# Side-chain substitutions in a minibinder against an Actinoplanes STAS domain protein

The target was a STAS domain-containing protein from Actinoplanes, of which the sequence below may represent a single domain. The binder was a helical minibinder of 69 residues.

Target sequence: MVVERTPESCLRVQVTRTGPALVCIAVAGELDLDTAGVLAGRVRDALGLIQPDTMLLDLEKLEFIDVAGVRTLYELHAAAAAVDCTLVIRHAPRTTRWILSVLGLDELFALADRRQRHPEPGS

Starting binder sequence: METIREAIERNRARLTPRHLAFFEALARKPGRRPPLSLEELFELAEILLYGNDGEREAAAEIMAAYRNQ

The two are predicted to dock like this:
């Protein structure tokens, strides 16, 4: 008997529509050559079916990324932009943020917080 | 403001010959802050993901100078 291993066991992707034109894609686990297709398929499906203006890629639970993972993020940003969707990365782990920043991808993915949080009067 | 060539020279001892050649080729590109090709981007990613601490620090310093051209 042959036990089949699937890439999905190493990467988990949850797609949630959080607003009329806003989709959140939470990514957990390892993004590498073996798992990149799982993420790419889910993102491309959401782009085609939902047609959001903004896609938030939440990397809070990302545990590992390799060069294939970085390539996939870059390619998915381009695919989203081709249909007028901005792909934004949130909560990237410190090492991942640093790599993307040195690559010059921080502006592409809007990694830097341009707004300081403002307490509301009376809050 | 440090040029990319000055940053490369300051970091020369931290770089392998292959990585040095990569950054020197970036410095020869025409124009101000020319975009990285996909090949250049992923070669830089290899340095950042798999390089030692000195190589990664050198890459970061050189790319800071590149972005400030």
């Amino acid at each position: 008997m042959v036990v089949e291993r699937t890439p999905e066991s190493c990467l988990r992707v949850q797609v949630t529509r959080t607003g009329p034109a806003l989709v959140c894609i939470a990514v957990a686990g390892e993004l590498d050559l073996d798992t990149a297709g799982v993420l790419a398929g889910r993102v491309r499906d959401a782009l085609g079916l939902i047609q959001p203006d903004t896609m938030l890629l939440d990397l809070e639970k990302l545990e590992f990324i390799d060069v294939a993972g970085v390539r996939t993020l870059y390619e998915l940003h381009a695919a989203a932009a081709a249909v007028d969707c901005t792909l934004v990365i949130r909560h990237a782990p410190r090492t991942t943020r640093w790599i993307l920043s040195v690559l010059g991808l921080d502006e592409l993915f809007a990694l830097a917080d341009r707004r300081q949080r403002h307490p509301e009067p009376g809050s | 403001m440090e040029t990319i060539r000055e940053a490369i020279e300051r970091n020369r001892a931290r770089l392998t010959p292959r990585h040095l050649a990569f950054f020197e080729a970036l410095a020869r590109k025409p124009g101000r802050r020319p975009p990285l090709s996909l090949e250049e981007l992923f070669e830089l990613a290899e340095i950042l993901l798999y390089g030692n601490d000195g190589e990664r620090e050198a890459a970061a310093e050189i790319m800071a100078a590149y972005r400030n051209q």

The site was largely hydrophobic. One helical stretch of the target supplied Val67, Val70, Arg71, Tyr74 and Glu75, and another supplied Trp98, Ile99, Val102, Leu103 and Leu105, with Ile65, Asp66 and Gly104 in adjoining loops. The starting binder met this surface with its helices 3 and 4.

All structures and binding outcomes here were predicted by computer, and none was measured. Each variant was built on the current lead, the best design up to that point, and compared with it. Substituted residues always belong to the binder.

## Helix 3 against target Leu103 and Tyr74

Variant 1 changed Leu44 to Met in helix 3, where the leucine rested against target Leu103. The predicted affinity fell far below that of the starting design. Met44 still reached Leu103, binder Leu41 joined it, and binder Arg33 formed a salt bridge with target Glu107. However, binder Phe42 left target Val70, binder Ala45 left Leu103, and binder Arg67 lost its hydrogen bond to the backbone of target Val102. The longer, more flexible side chain may have unsettled the neighboring packing.

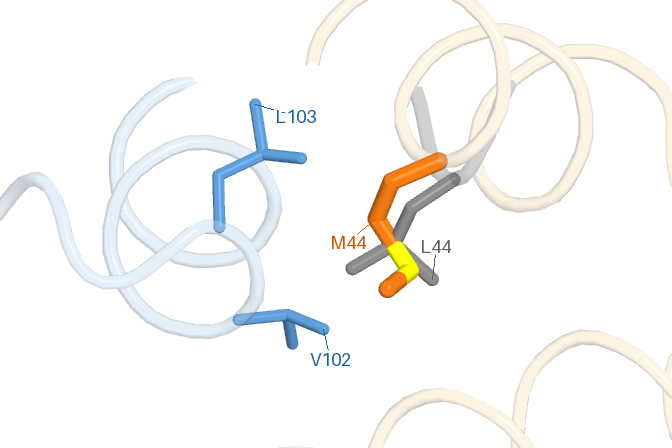
Leu44 to Met beside target Val102 and Leu103, with the old side chain in gray, the new one in orange and target residues in blue. Here and below, any dashes link polar atoms that lie close in one sampled model; the discussion ignores those that don't recur across predictions.

Variant 2 changed Leu38 to Ala, at a helix 3 position that lay against target Tyr74. The substitution was predicted to tighten binding, and the variant became the current lead. Ala38 only grazed Tyr74, but binder Phe42 now met that ring and binder Leu41 reached target Leu103. Shortening residue 38 probably made room for the bulky phenylalanine.

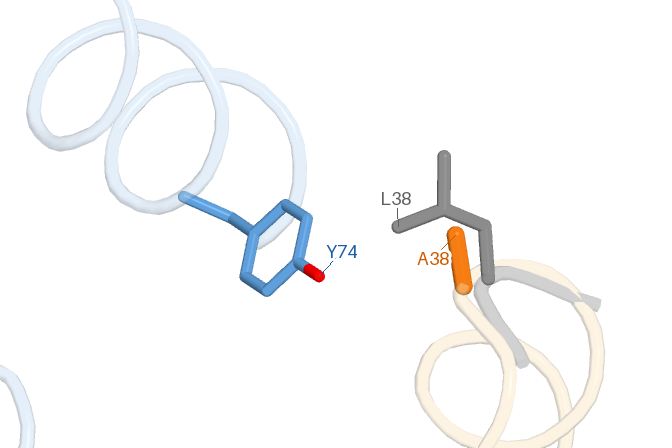
Leu38 to Ala beside target Tyr74.

Variant 3 combined Ala38 to Leu, Leu41 to Ile and, in helix 4, Arg67 to Phe. Ala38 had grazed target Tyr74, Leu41 had bridged Tyr74, Leu103 and Leu105, and Arg67 had brushed Ser101 and Val102. Modelled binding was weaker than that of the current lead. Ile41 kept the leucine's partners, and Phe67 lay against target Leu103 and Gly104. Leu38 returned to Tyr74 as binder Phe42 left it, suggesting competition for the ring. Binder Tyr50 also lost a hydrogen bond to the backbone of target Val67.

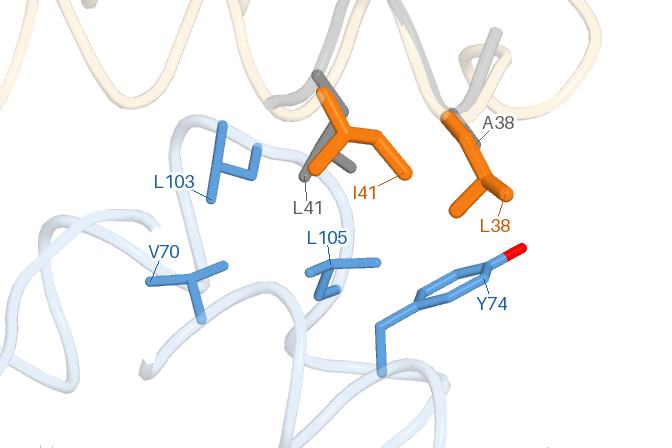
Leu41 to Ile and Ala38 to Leu near target Val70, Tyr74, Leu103 and Leu105.

Variant 4 paired Leu41 to Ile with Phe42 to Leu. The leucine had touched target Tyr74, Leu103 and Leu105, and the phenylalanine Arg71 and Tyr74. The pair conferred a predicted affinity that trailed the current lead's. Ile41 preserved its position's contacts, whereas Leu42 held only Arg71. With residues 38 and 42 both reduced in size, Tyr74 may have been left too sparsely covered.

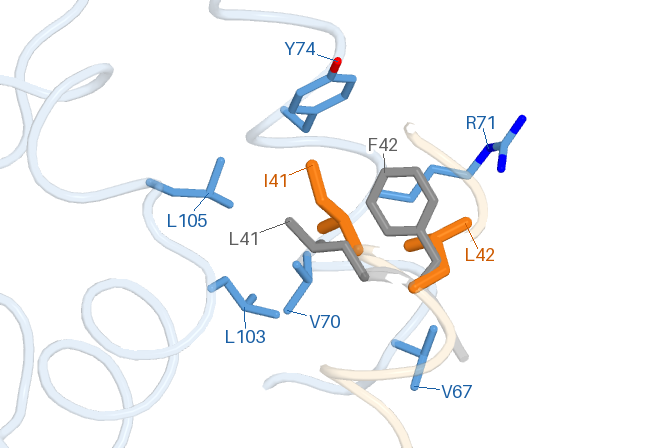
Leu41 to Ile and Phe42 to Leu near target Arg71, Tyr74, Leu103 and Leu105.

Variant 5 carried Ala38 to Leu, Leu41 to Arg and Phe42 to Leu. All the original residues had bordered target Tyr74, with Leu41 also on Leu103 and Leu105, and Phe42 on Arg71. Engineered into the current lead, the set greatly loosened predicted binding. Leu38 met Tyr74, Leu42 met target Val67 and Arg71, and binder Tyr50 lost its hydrogen bond. Arg41 stayed on Tyr74 and hydrogen-bonded to the Leu103 backbone, but gave up nonpolar contact with Leu103 and Leu105. A charge in this hydrophobic patch was a plausible cause, though it was not tested alone.

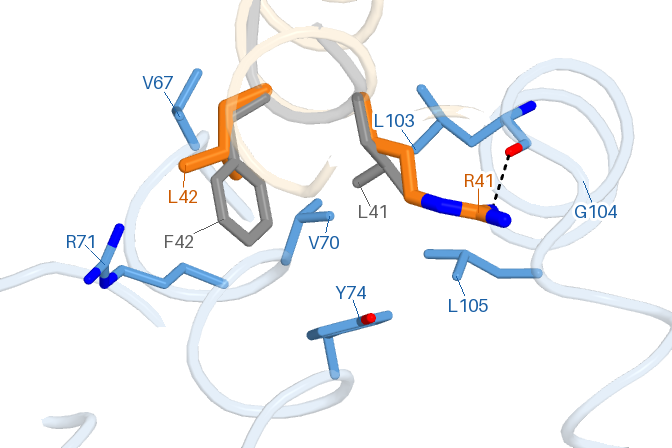
Leu41 to Arg and Phe42 to Leu near target Arg71, Tyr74, Leu103 and Leu105.

## The margins at target Val67 and Gly104

Variant 6 introduced Leu36 to Ile in a loop, Glu46 to Tyr in helix 3 and Arg67 to Met in helix 4. Leu36 had skimmed target Leu103, Glu46 had rested on target Val67, and Arg67 had brushed Ser101 and Val102. Binding was computed to be far weaker than the current lead's. Ile36 made no lasting contact, Tyr46 stayed on Val67, and Met67 reached Leu103 and Gly104. Binder Phe42 shifted from Tyr74 to Val67, and binder Tyr50 lost its hydrogen bond. These losses may have contributed, but could not be assigned to one substitution.

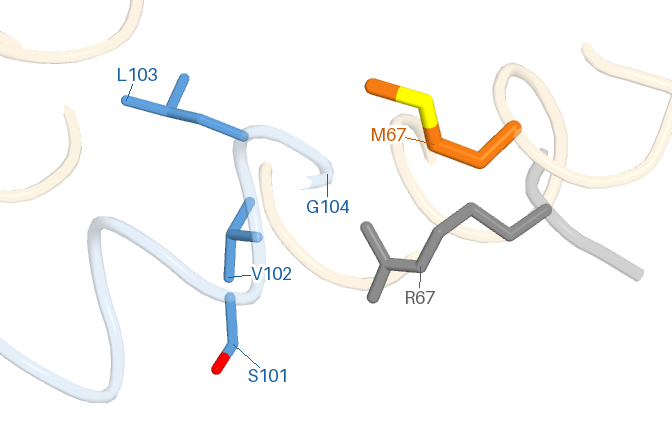
Arg67 to Met beside target Ser101, Val102, Leu103 and Gly104.

Variant 7 made Phe42 to Leu and Leu49 to Val, both in helix 3. Phe42 had contacted target Arg71 and Tyr74, and Leu49 had reached Ile65, Asp66, Val67 and Ile99. The expected affinity roughly equalled that of the current lead, which was retained. Leu42 lay against Val67 and Arg71, Val49 kept only Asp66 and Val67, and the hydrogen bond from binder Tyr50 disappeared. The contacts did not explain why these losses were tolerated.

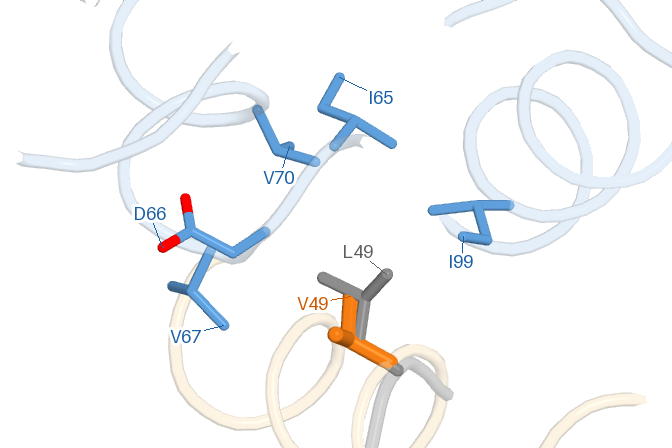
Leu49 to Val among target Ile65, Asp66, Val67, Val70 and Ile99.

Variant 8 combined Leu49 to Phe with Ala60 to Arg and Met63 to Asp in helix 4. Leu49 had sat among target Ile65, Asp66, Val67 and Ile99, Ala60 had skimmed Trp98 and Val102, and Met63 had leaned on Val102. Together the substitutions sharply reduced predicted binding. The binder could not be placed reliably, so no new contacts could be read. Crowding by the ring or charges facing nonpolar surface could each have been responsible.

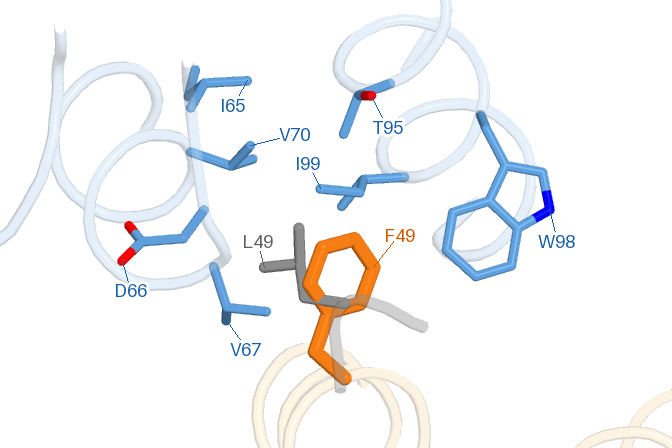
Leu49 to Phe near target Ile65, Asp66, Val67, Trp98 and Ile99.

Variant 9 changed Leu48 to Ile and Tyr50 to Leu in helix 3. Leu48 had nestled among target Trp98, Ile99, Val102 and Leu103, while Tyr50 had both touched target Val67 and hydrogen-bonded to its backbone. The variant's modelled binding was weaker than the current lead's. Ile48 no longer reached Trp98, and Leu50 had no persistent partner. Binder Ala38 settled on target Tyr74, but binder Leu41 left Leu103. Both replacements apparently lacked the reach of the originals, although their effects were not separated.

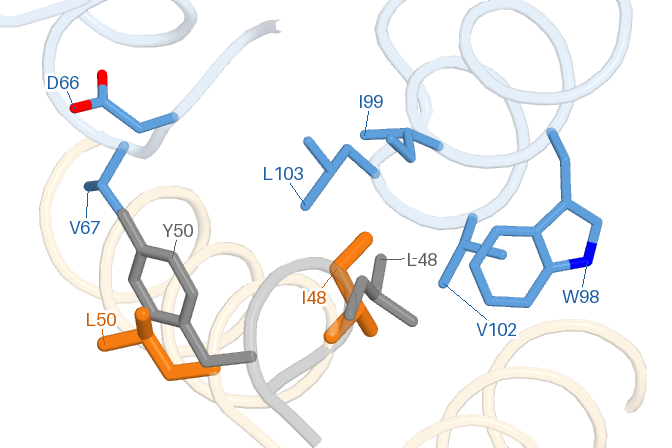
Leu48 to Ile and Tyr50 to Leu near target Val67, Trp98, Ile99, Val102 and Leu103.

Variant 10 changed only Arg67 to Glu, where the arginine had lightly touched target Ser101 and Val102. The resulting predicted affinity lagged far behind the current lead's. Glu67 made just a glancing contact with target Gly104. Backbone carbonyls are typically exposed where a helix ends, as the target's did here, and they may have made a poor environment for a carboxylate.

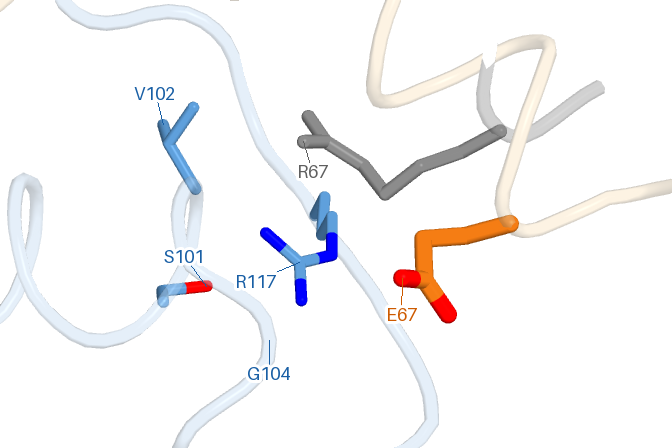
Arg67 to Glu near target Ser101, Val102, Gly104 and Arg117.

Variant 11 brought together Leu41 to Ile, Glu55 to Gln and Arg67 to Phe. Leu41 had bridged target Tyr74, Leu103 and Leu105, Glu55 in helix 4 had no regular partner, and Arg67 had brushed Ser101 and Val102. The set was predicted to tighten binding, and all of it was carried forward in the current lead. Ile41 kept the same partners, Gln55 stayed clear of the target, and Phe67 covered Leu103 and Gly104. Binder Ala38 gained Tyr74 and binder Leu44 gained Val102, although the Tyr50 hydrogen bond was lost. Broader nonpolar coverage may have helped. Variant 3 had shared Ile41 and Phe67, so the difference from it lay with Ala38, Gln55 or both.

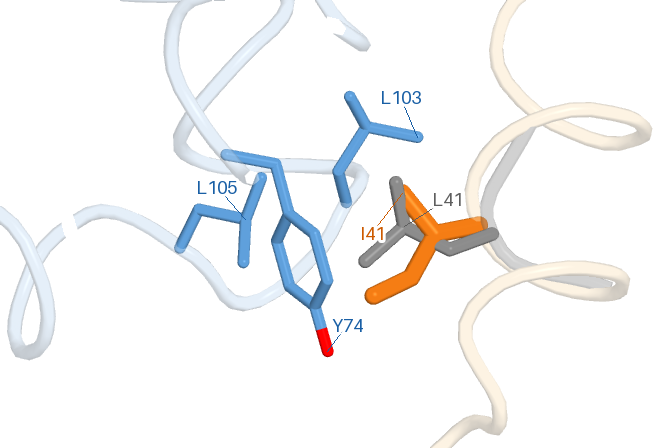
Leu41 to Ile against target Tyr74, Leu103 and Leu105.

## The span from target Val67 to Trp98

Variant 12 paired Leu48 to Ala with Phe67 to Asp. Leu48 had contacted target Trp98, Ile99, Val102 and Leu103, and Phe67 had covered Leu103 and Gly104. Computed binding was far weaker than that of the current lead, and no dependable complex emerged. Alanine probably left a cavity in the hydrophobic cluster, while aspartate repeated the negative charge tried in variant 10.

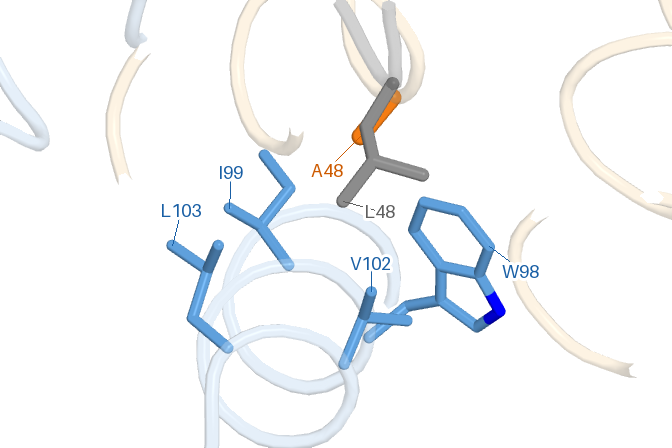
Leu48 to Ala beside target Trp98, Ile99, Val102 and Leu103.

Variant 13 carried Phe42 to Val, Leu49 to Ala and Tyr50 to His. Phe42 had lain on target Arg71 and Tyr74, Leu49 on Asp66, Val67 and Ile99, and Tyr50 on Val67. The predicted affinity dropped far below the current lead's, and the binder's placement was again uncertain. Shrinking all these side chains at once probably removed too much nonpolar surface from helix 3.

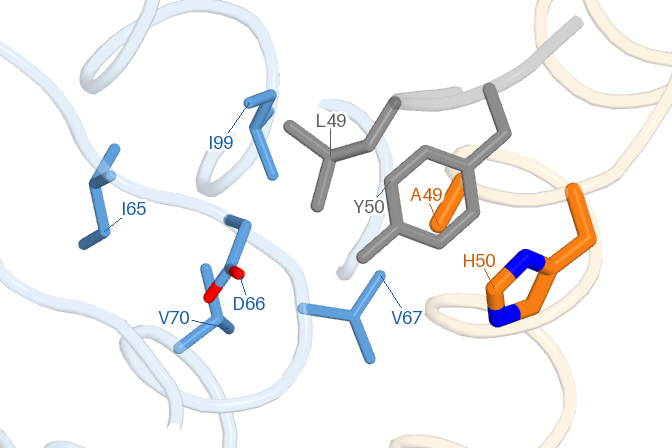
Leu49 to Ala and Tyr50 to His near target Ile65, Asp66, Val67 and Ile99.

Variant 14 changed Glu46 to Tyr and Arg56 to Ile. The glutamate had rested on target Val67, and the arginine, in helix 4, on Trp98. Introduced into the current lead, the pair loosened modelled binding. Each new residue kept its predecessor's partner, so the contacts offered no explanation beyond showing that greater hydrophobicity had brought no new ones.

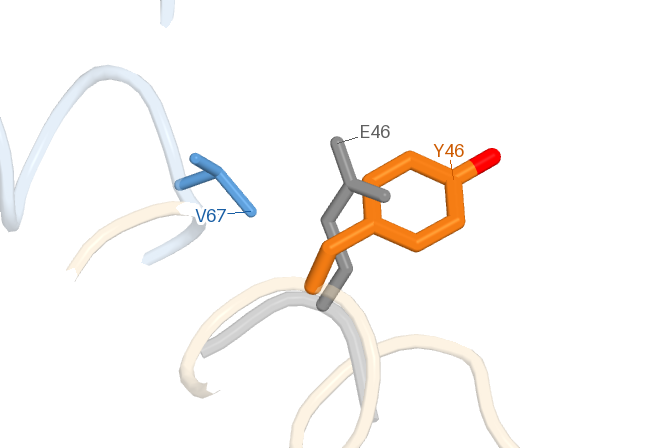
Glu46 to Tyr beside target Val67.

Variant 15 made Arg56 to Leu and Ala60 to Thr, at helix 4 positions that both touched target Trp98. Its binding was predicted to be weaker than the current lead's. Both replacements still met Trp98, leaving the cause unclear. A long polar side chain may suit the edge of the indole better than leucine, or threonine, which favors helices less than alanine, may have been costly.

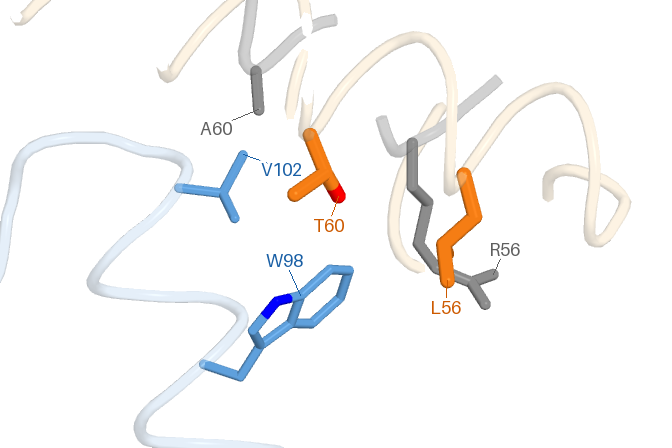
Ala60 to Thr and Arg56 to Leu beside target Trp98 and Val102.

## Helix 3 across the middle of the site

Variant 16 combined Ala38 to Leu with Phe42 to Leu. Ala38 had touched target Tyr74, and Phe42 both Arg71 and Tyr74. The predicted affinity exceeded that of the current lead, and both substitutions were kept. Leu38 took over Tyr74 while Leu42 lay against target Val67 and Arg71, and binder Ala45 lost contact with Val67. The positions appeared coupled: a smaller residue 42 probably let Leu38 cover the ring without competition. The same pair had appeared in variant 5, where Arg41 may have masked any benefit.

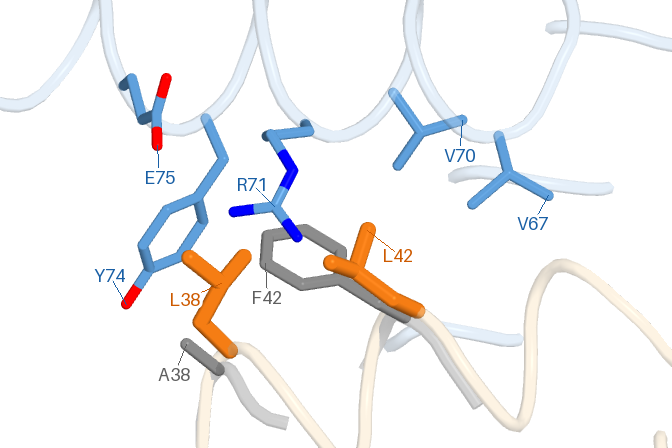
Phe42 to Leu and Ala38 to Leu near target Val67, Arg71 and Tyr74.

Variant 17 introduced Ala45 to Ser, Arg56 to Gln and Glu57 to Arg. Ala45 in helix 3 had touched target Leu103, Arg56 had touched Trp98, and Glu57 in helix 4 had no stable contact. The set roughly preserved predicted binding and was not adopted. Ser45 met target Val67 instead, Gln56 stayed on Trp98, and Arg57 remained away from the target, while binder Leu36 reached Leu103. Serine's small size and glutamine's long polar side chain may have made them adequate stand-ins.

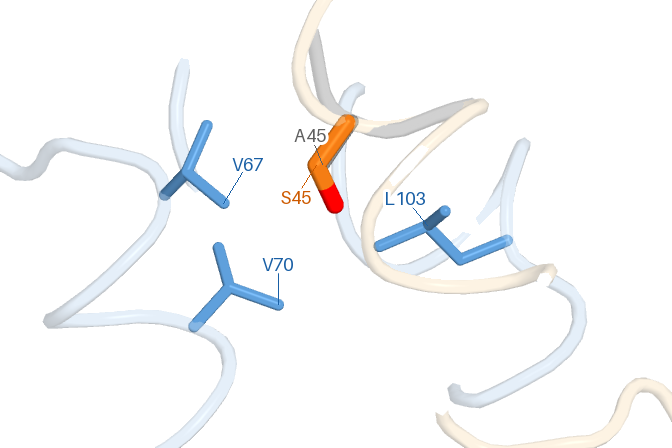
Ala45 to Ser near target Val67, Val70 and Leu103.

Variant 18 carried Ile41 to Val, Leu44 to Ser and Phe67 to Gly. Each original residue had contacted target Leu103, with Ile41 also on Tyr74 and Leu105, Leu44 on Val102, and Phe67 on Gly104. Modelled binding was far weaker than the current lead's. Val41 and Ser44 only skimmed the target, and Gly67 lost touch with it. Binder Ala45 moved from Leu103 to Val70, and binder Arg56 left Trp98. The Tyr50 hydrogen bond returned, but apparently could not offset the uncovering of Leu103.

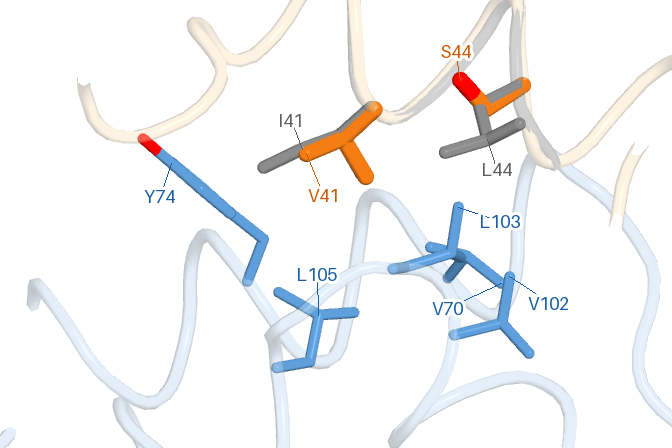
Ile41 to Val and Leu44 to Ser near target Tyr74, Val102, Leu103 and Leu105.

Variant 19 paired Ile41 to Val with Ala45 to Val. Ile41 had bridged target Tyr74, Leu103 and Leu105, and Ala45 had touched Leu103. The pair conferred a predicted affinity far below the current lead's. Val41 retained only Leu103, while Val45 met target Val67, Val70 and Leu103. Valine seemed too short at position 41, and its extra bulk at position 45 may have held the helix off the surface.

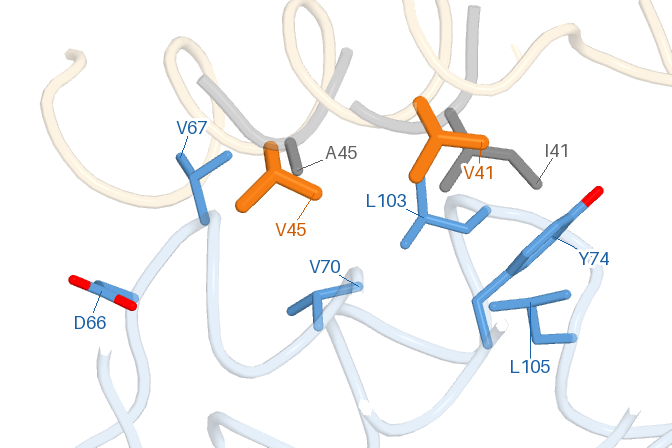
Ile41 to Val and Ala45 to Val near target Val67, Val70, Tyr74, Leu103 and Leu105.

## The complete interface

Variant 16 was the best design overall, with a confidently modelled interface and far stronger predicted binding than the starting design. It differed from the start by Leu41 to Ile, Phe42 to Leu, Glu55 to Gln and Arg67 to Phe, with position 38 back at leucine.

Final binder sequence: METIREAIERNRARLTPRHLAFFEALARKPGRRPPLSLEEILELAEILLYGNDGQREAAAEIMAAYFNQ

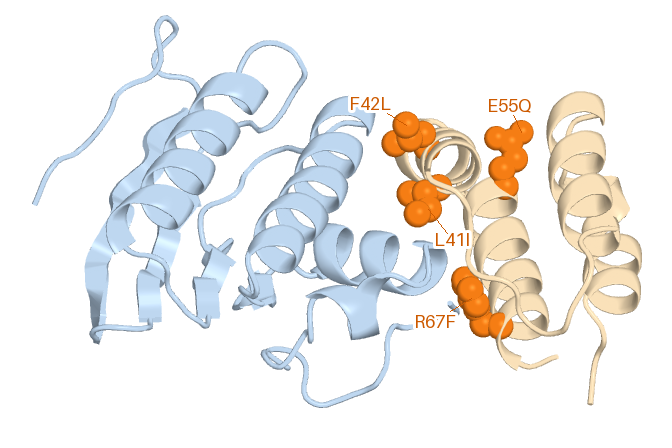
The whole final complex, with the target in pale blue, the binder in pale orange and side chains that differ from the start as orange spheres.

The predictions favored a continuous nonpolar face on binder helix 3. Position 41 called for isoleucine or leucine to bridge target Tyr74, Leu103 and Leu105. Leucine at 44 covered Val102 and Leu103, and leucine at 48 extended that coverage to Trp98 and Ile99. Positions 38 and 42 were best chosen together, either as alanine with phenylalanine or, better in the final background, as leucine at both. Position 45 suited a small residue. Binder Leu49 and Tyr50 covered target Val67, although valine at 49 was tolerated in one pairing and the tyrosine's hydrogen bond was dispensable.

On helix 4, the favored designs kept a long polar residue at 56 and alanine at 60 against target Trp98, methionine at 63 against Val102, and phenylalanine at 67 over Leu103 and Gly104. Methionine at 44 and glutamate at 67 were each disfavored alone. Evidence from combined substitutions also weighed against valine or arginine at 41, against trimming the side chains around target Leu103, and against hydrophobic replacements at 46 and 56.